# Antibody Fv design against an XRE family transcriptional regulator from Bacteroides graminisolvens

Target sequence: MNKQNISEFAKKAIDALAYIIRKIRIECGLTIGQASTEIFLEKSRLCNYENTKHSMRVETFAFIIEGYYNYCIRMKAPIPIILAEQYLRIEQSDRLAASF

Starting Fv, numbered sequentially along each chain: VH: EVQLQESGPSLVKPSQTLSLTCSVTGDSVTSGRWSWIRKFPGNKLEYMGYIKFDGRTFYHPSLKSRISITRDTSKNQYYLQLNSVTTEDTATYYCARGFPEYWGQGTSVTVSS VL: DIVLTQSPATLSVTPGDSVSLSCRASQSIDGELHWYQQKSHESPRLLIKYADELASGIPSRFSGSGSGTDFTLSINSVETEDFGMYFCQQIDDDLLTFGGGTKLEIK

Folding the sequences together gives this model.
Amino acid sequence: MNKQNISEFAKKAIDALAYIIRKIRIECGLTIGQASTEIFLEKSRLCNYENTKHSMRVETFAFIIEGYYNYCIRMKAPIPIILAEQYLRIEQSDRLAASF
Amino acid sequence: EVQLQESGPSLVKPSQTLSLTCSVTGDSVTSGRWSWIRKFPGNKLEYMGYIKFDGRTFYHPSLKSRISITRDTSKNQYYLQLNSVTTEDTATYYCARGFPEYWGQGTSVTVSS
Amino acid sequence: DIVLTQSPATLSVTPGDSVSLSCRASQSIDGELHWYQQKSHESPRLLIKYADELASGIPSRFSGSGSGTDFTLSINSVETEDFGMYFCQQIDDDLLTFGGGTKLEIK
Repeated sequence: MNKQNISEFAKKAIDALAYIIRKIRIECGLTIGQASTEIFLEKSRLCNYENTKHSMRVETFAFIIEGYYNYCIRMKAPIPIILAEQYLRIEQSDRLAASF
Repeated sequence: EVQLQESGPSLVKPSQTLSLTCSVTGDSVTSGRWSWIRKFPGNKLEYMGYIKFDGRTFYHPSLKSRISITRDTSKNQYYLQLNSVTTEDTATYYCARGFPEYWGQGTSVTVSS
Repeated sequence: DIVLTQSPATLSVTPGDSVSLSCRASQSIDGELHWYQQKSHESPRLLIKYADELASGIPSRFSGSGSGTDFTLSINSVETEDFGMYFCQQIDDDLLTFGGGTKLEIK
């Protein structure tokens, strides 16, 4: 049963999230194996999220974002702008809603 | 678009230090991984090492005693220094971004008396 | 060091032929393998990422397959612009290593 009954808009969202986590990894200069170790996510899972063979739940995406954020903090490294934007978006979601 | 361009001497004498510059446009050297790779006569490629967005480096174990990779973020450049060169260091040297996805055009370096 | 062994060393073909190039790793590298093309006097060009993902701007006649230790680059209907050197590269370890290359030449 192949199903692909995902809307084109949903496919774009899967592609966008995959693009974001791959871009963050590349900007941190990490291989998939290094990233797996540093963010505590099994290598084959990370690979399959990045190449869109698996879609990720919102909780999984948040886990990955927090993992890269904590890596940068732990290493006392600069936080890539795209990572900071994603982290802030998740952290501030209820604050933005409350302000309207 | 990310562009990389190597510059430096084409001829270096044995026992001297080879110094190369990679000038980067279209991205910041403070993001990602920035590498040096060389191709020997006979088409053998060797990954020499990198500097990362956070300034941390990695060097090929066989080169570790004589290689240094540094950067100048204000000029958006990064550098290779290879000390105590011999004729066996004759190669085409590439700077590269990522793992790698973007390569410079390469610069030919000959080590000869 | 992870050693990558490419075969054949040289592959002579006529434009329009379909070909396969082999890369074998000395230990499992999962899918952590890239393929590059390098023509005379040019820089390497990324063709395939992570064993089977076509890089941006690369024609669909190129494809990659394999995992673990055995990997294949396939070119369906070789064009005259495809002649040159092909290298595999592993990214499983911090010490990145390249294969010795396969020369694709006109028969």

All structures and binding effects described here were computed, not measured, and remain predictions however plausible they look.

## Round 1: heavy G32P/R56K

With heavy G32P/R56K, the modelled interface deteriorated sharply, and the Fv could not be placed reliably. In the parent, heavy G32 in CDR-H1 made a backbone-to-backbone hydrogen bond with target E27, while heavy R56 in CDR-H2 lay against target M75 and bonded to its backbone. Proline restricts a loop and lysine has less reach than arginine, so either change could have been responsible.

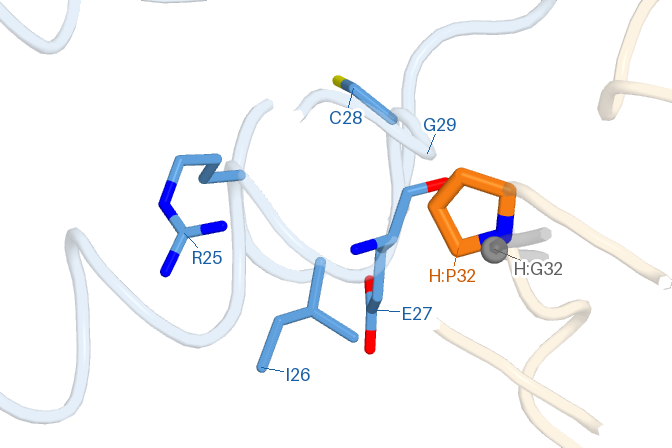
Heavy G32P overlaid on the parent's pose near target E27, with the old side chain gray, the new one orange and target residues blue. In every panel, a dashed line is a polar contact in that particular model; a bond that most other predictions lack is treated as absent in the text.

## Round 2: heavy R97D, light D94E

Heavy R97D with light D94E caused a severe deterioration and left no dependable model of the complex. Heavy R97 in CDR-H3 had only grazed target I26, and light D94 in CDR-L3 had hydrogen-bonded to target Q34. One change reversed a charge and the other lengthened an acid, and this round could not separate their effects.

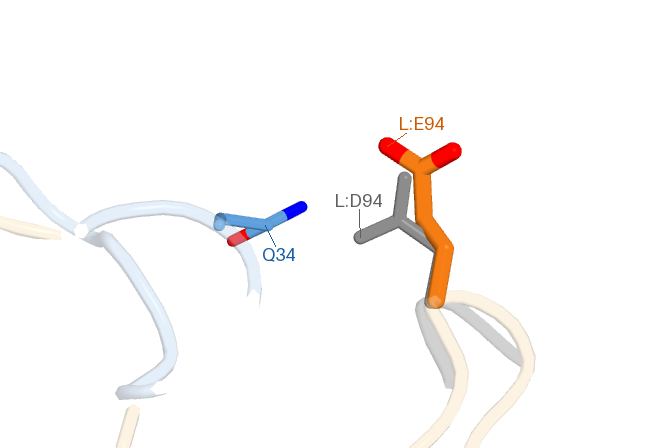
Light D94E overlaid on the parent's pose beside target Q34.

## Round 3: light D30Y

The modelled interface deteriorated with light D30Y. This CDR-L1 position gave up a salt bridge to target K43 and instead rested against target K43, S44 and C47. Heavy Y50 gained a hydrogen bond to target Q34, but light D52 lost its salt bridge to target K53. In this parent, the added packing apparently did not repay the lost charge pairs.

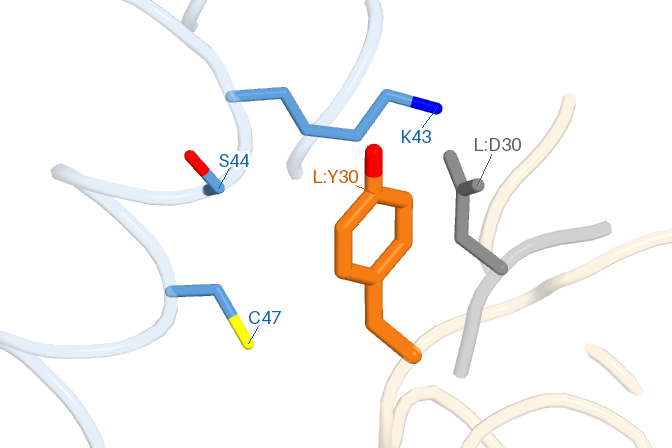
Light D30Y with target K43, S44 and C47.

## Round 4: heavy S31N

Heavy S31N left the modelled interface essentially unchanged and was not kept. Both serine and asparagine only brushed target E27, suggesting that this CDR-H1 position was peripheral.

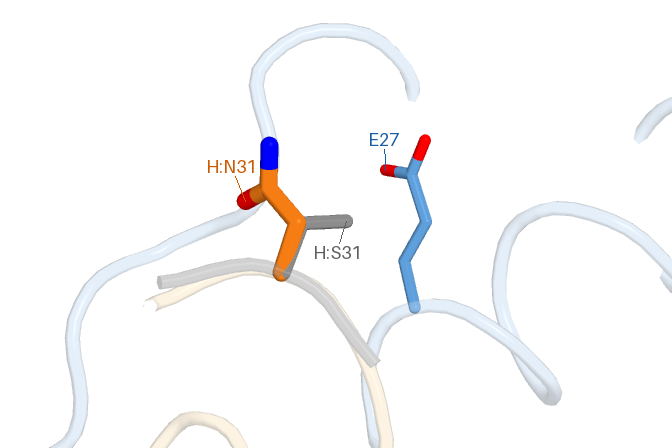
Heavy S31N beside target E27.

## Round 5: light Y50W

Light Y50W made the modelled interface deteriorate drastically, with no trustworthy placement of the Fv. The CDR-L2 tyrosine had lain against target R22 and I32 and hydrogen-bonded to target R25. Tryptophan lacks the hydroxyl and has a larger ring system, which may not have fitted among these residues.

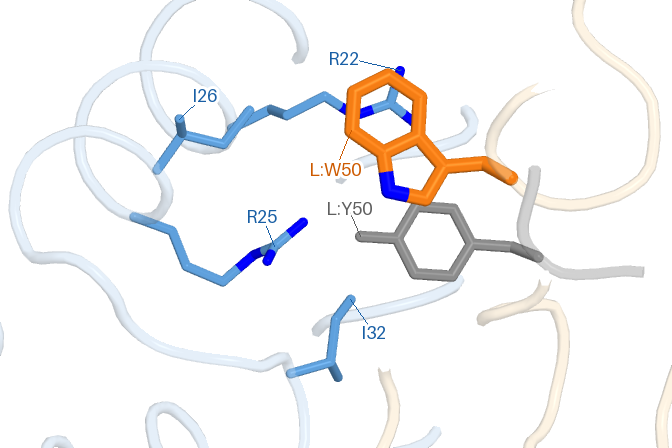
Light Y50W among target R22, R25, I26 and I32.

## Round 6: heavy F53V

A steep deterioration followed heavy F53V, and the binding geometry became uncertain. The CDR-H2 phenylalanine had covered a largely nonpolar patch of target C28, Y71, C72, A77, P78 and P80. Valine is short and branched close to the backbone, so it may have lost that coverage while offering no polar interaction in exchange.

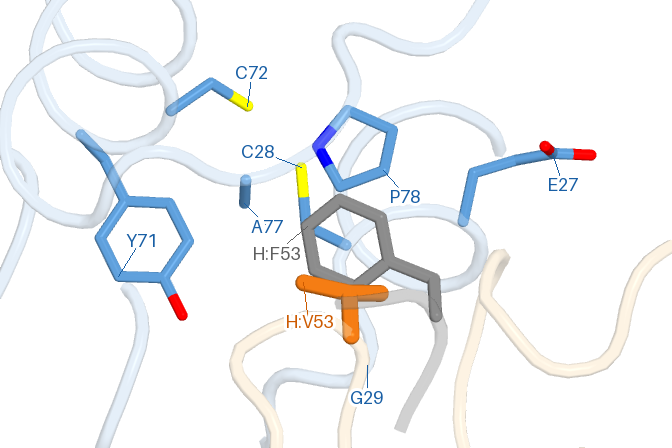
Heavy F53V near target C28, Y71, C72, A77 and P78.

## Round 7: heavy G32D

After heavy G32D, the modelled interface deteriorated badly and no credible complex emerged. The glycine's backbone had bonded to that of target E27, a close approach that probably left little room for a side chain. Aspartate also risked repulsion from the glutamate. Crowding would fit the proline result in round 1 as well.

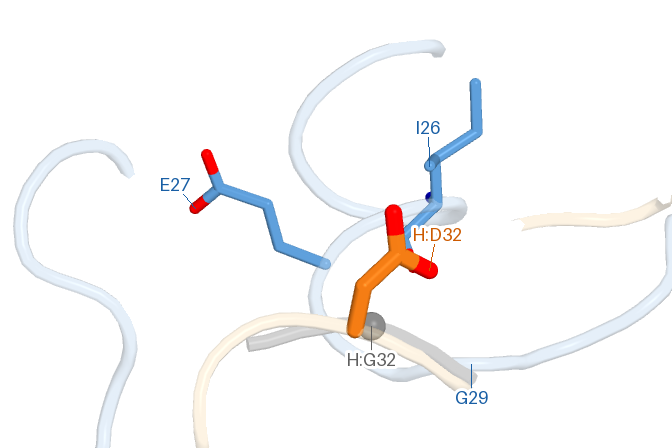
Heavy G32D overlaid on the parent's pose near target I26, E27 and G29.

## Round 8: light I91D

Light I91D improved the modelled interface, and this design became the parent. The CDR-L3 isoleucine had skimmed target T31, and the aspartate made similarly faint contact with target T31 and I32, which does not explain the gain.

The effect may have been indirect. Heavy Y50 gained a hydrogen bond to target Q34 and heavy D54 one to target Y71. Meanwhile, heavy R33 lost its bonds to target G29 and Q34, and heavy K52 its bond to the target C28 backbone.

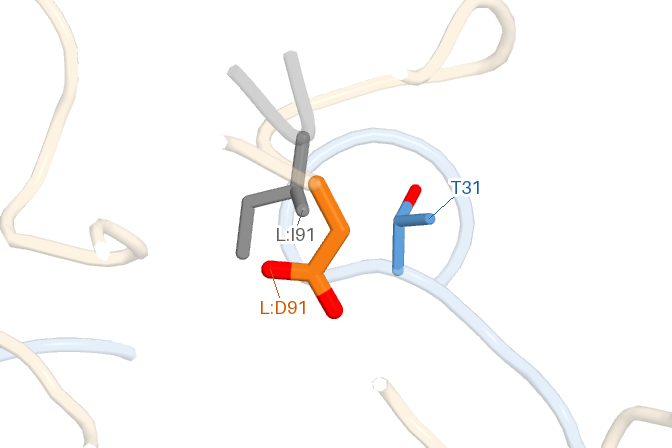
Light I91D beside target T31.

## Round 9: heavy R97F, light D94Y

The modelled interface deteriorated greatly with heavy R97F and light D94Y. Heavy R97 had been at the fringe of target I26, and phenylalanine found no lasting contact. Light Y94 leaned on target Q34 without the aspartate's hydrogen bond, and light D93 lost a backbone hydrogen bond with target T31. Neither change could be blamed alone.

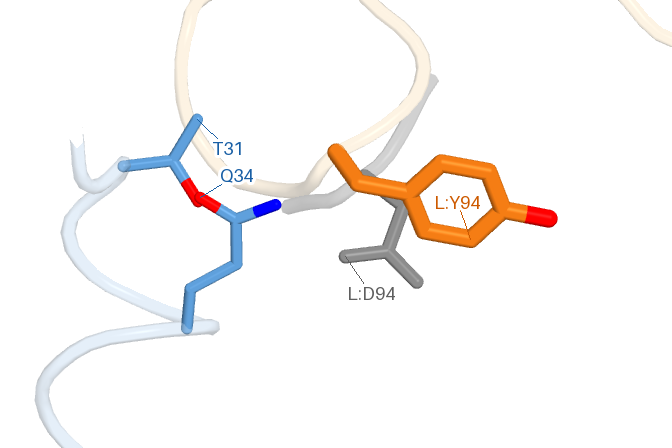
Light D94Y with target T31 and Q34.

## Round 10: light D94E

Light D94E alone made no appreciable difference to the modelled interface, so the parent was retained. Glutamate replaced the hydrogen bond to target Q34 with simple packing, suggesting that the bond was dispensable. This made heavy R97D the likelier cause in round 2, although the parent differed.

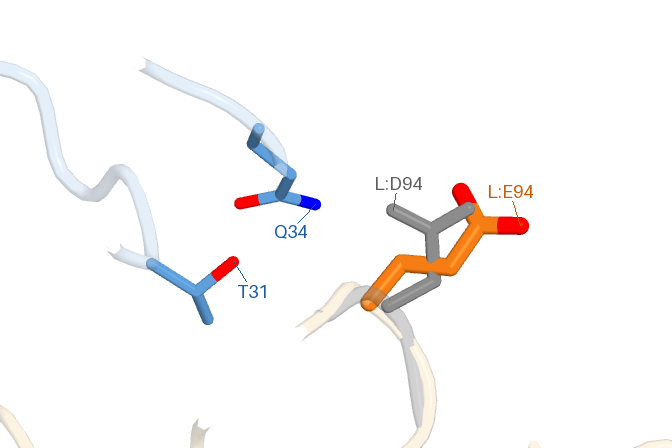
Light D94E with target T31 and Q34.

## Round 11: light D30Y/G31L

With light D30Y/G31L, the modelled interface improved, and both changes were carried forward. Light Y30 traded the salt bridge to target K43 for packing against K43 and S44. Where glycine had made no persistent contact, light L31 reached target C47 and N51. Heavy F99 also settled against target I26, and light Y50 regained a hydrogen bond to target R25.

Since light D30Y alone had been unfavorable on the earlier parent, leucine's added coverage of the target helix plausibly mattered. Light G31L was never tested alone, however, so the gain belongs to the pair.

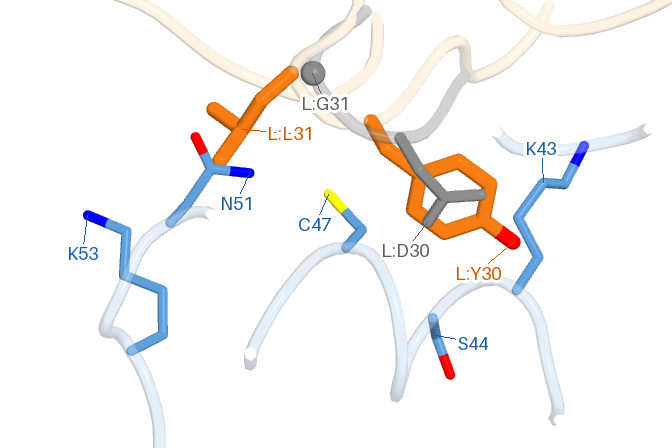
Light D30Y/G31L along target K43, S44, C47, N51 and K53.

## Round 12: heavy D54T

Heavy D54T led the modelled interface to deteriorate. The CDR-H2 aspartate had hydrogen-bonded to target Y71, whereas threonine only nestled against target Y71, M75 and A77. Heavy S31 and R97 gained polar contacts with target E27, but light Y50 lost its bond to target R25. A carboxylate probably suited the target tyrosine's hydroxyl better.

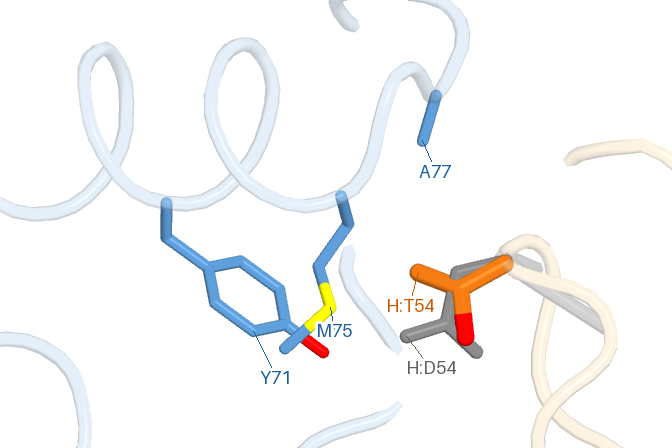
Heavy D54T with target Y71, M75 and A77.

## Round 13: heavy D54L, light D92H

Combining heavy D54L and light D92H brought a major deterioration, leaving the Fv's position unresolved. Leucine could not keep heavy D54's hydrogen bond to target Y71. Light D92 in CDR-L3 had made a salt bridge with target K43 and a backbone bond with target G33, and histidine removed the negative charge. Either loss may have contributed.

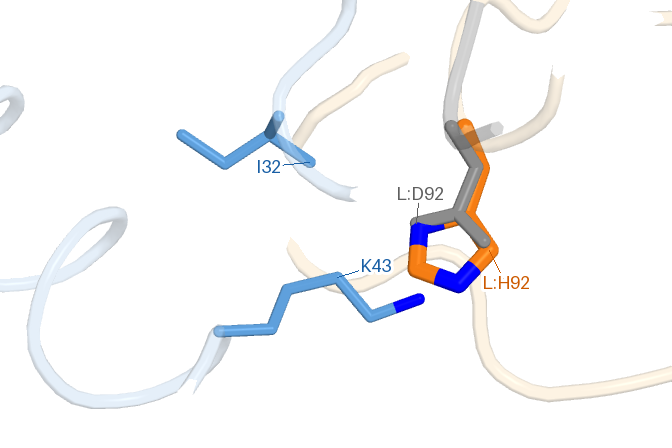
Light D92H overlaid on the parent's pose near target I32 and K43.

## Round 14: heavy Y50N

The modelled interface deteriorated markedly with heavy Y50N. The CDR-H2 tyrosine had hydrogen-bonded to target Q34, but asparagine kept no stable contact, probably because it was too short. The backbone bond between light D93 and target T31 also disappeared.

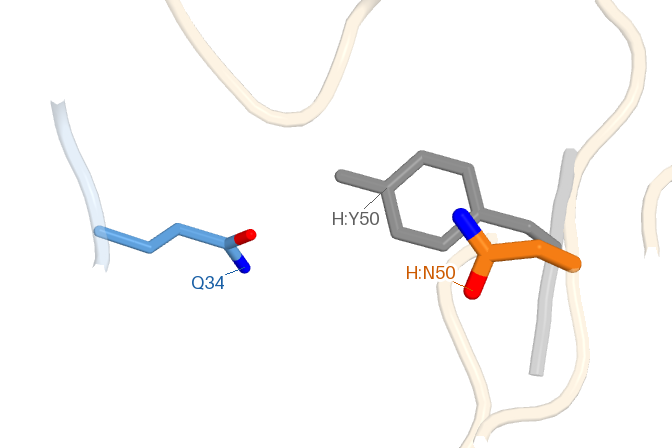
Heavy Y50N near target Q34.

## Round 15: light Y30L

Light Y30L left the modelled interface about level with the parent's and was not adopted. Leucine covered target K43 and S44 as tyrosine had, and also met target C47, while light Y50 lost its bond to target R25. Next to light L31, an aromatic ring seemed unnecessary.

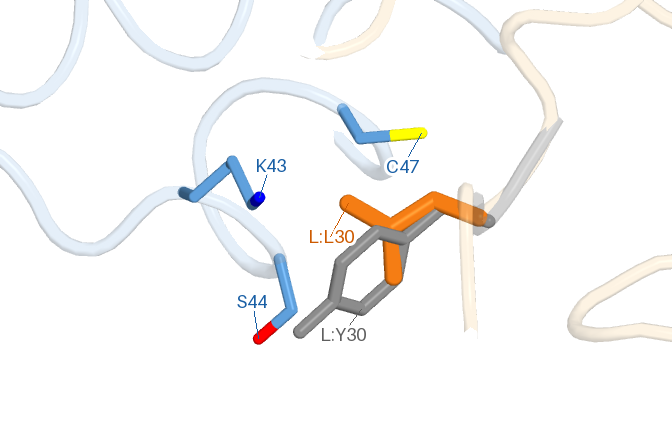
Light Y30L with target K43, S44 and C47.

## Round 16: heavy Y50T, light D91N

Heavy Y50T with light D91N produced a large deterioration and no convincing bound arrangement. Threonine was probably too short to keep heavy Y50's bond to target Q34, echoing round 14. Asparagine also neutralized light D91, which sat loosely by target T31 and I32, but its share of the effect is unknown.

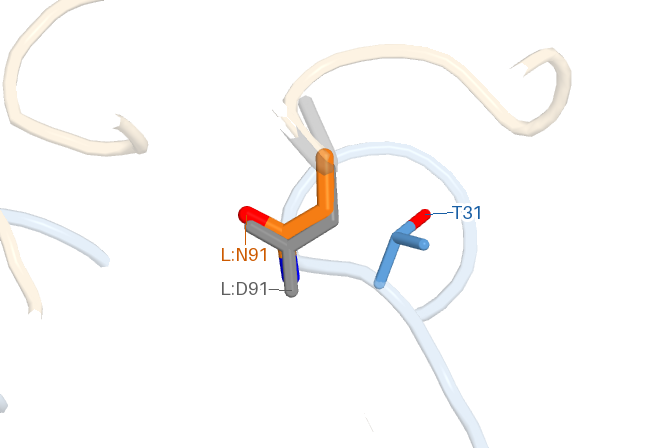
Light D91N overlaid on the parent's pose beside target T31.

## Round 17: heavy F53N

The modelled interface held roughly steady with heavy F53N, and the parent stood. Asparagine still touched target C28, gave up the ring's contacts with target Y71, C72 and A77, and hydrogen-bonded to the target E27 backbone. That bond, which valine's side chain could not make, may have offset the lost packing, although round 6 used an earlier parent.

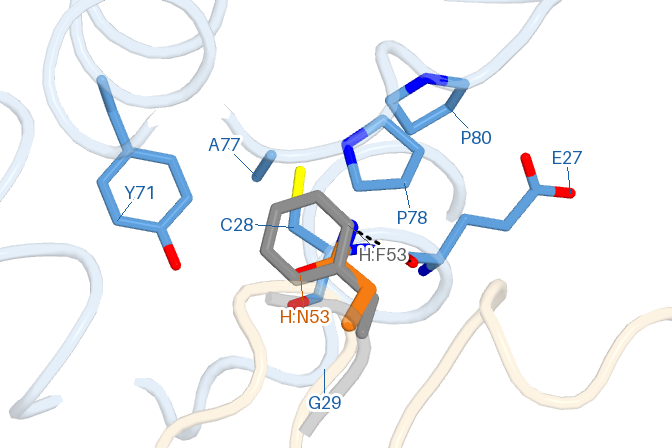
Heavy F53N near target E27, C28, Y71 and A77.

## Round 18: heavy D54I, light E32A

Under heavy D54I and light E32A, the modelled interface deteriorated heavily, and the complex could not be modelled with confidence. Isoleucine removed the group that had bonded to target Y71. Alanine removed the CDR-L1 glutamate that had formed a salt bridge with target R25 and lain against target I32. The two costs could not be separated.

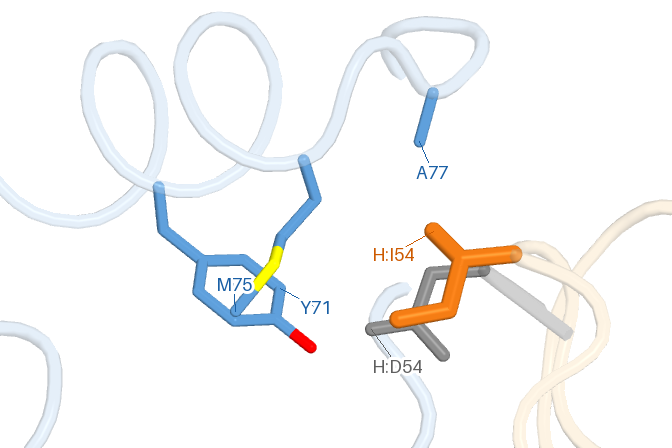
Heavy D54I near target Y71, M75 and A77.

## Final design

The best design came from round 11 and carried light D30Y/G31L/I91D, with the heavy chain unchanged. Its modelled interface was much improved over the start and was predicted with confidence.

Final sequence: VH: EVQLQESGPSLVKPSQTLSLTCSVTGDSVTSGRWSWIRKFPGNKLEYMGYIKFDGRTFYHPSLKSRISITRDTSKNQYYLQLNSVTTEDTATYYCARGFPEYWGQGTSVTVSS VL: DIVLTQSPATLSVTPGDSVSLSCRASQSIYLELHWYQQKSHESPRLLIKYADELASGIPSRFSGSGSGTDFTLSINSVETEDFGMYFCQQDDDDLLTFGGGTKLEIK

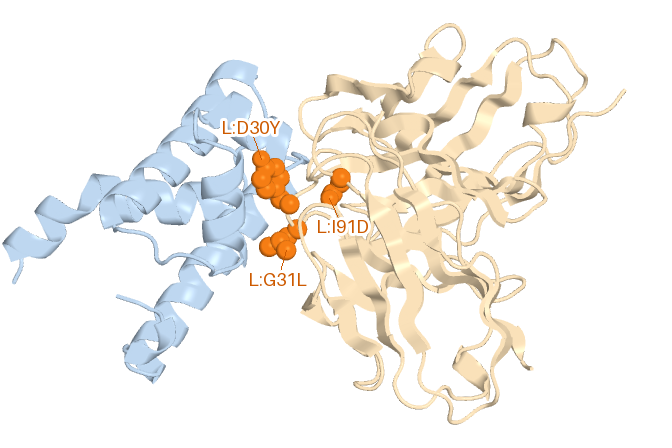
The final complex, with the target pale blue, the binder pale orange and side chains that differ from the start as orange spheres.

## What the target wants from a binder

On the heavy chain, the predictions favored glycine at 32 against the target E27 backbone, tyrosine at 50 reaching target Q34, and aspartate at 54 for target Y71. Heavy 53 accepted either phenylalanine over the nonpolar patch or a hydrogen-bonding asparagine.

On the light chain, they favored tyrosine at 50 by target R22 and R25, aspartate at 91, and tyrosine or leucine at 30 paired with leucine at 31 along target K43 to N51. Light E32, E53 and D92 matched target R25, R22 and K43 in charge, though none was changed alone. Heavy S31N and light D94E were tolerated.

The predictions argued against a side chain at heavy 32, short residues at heavy 50, valine at heavy 53, losing the acid at heavy 54, tryptophan at light 50, and light D30Y without its neighboring leucine. Replacing heavy R97 also looked risky, though it was only tried alongside other changes.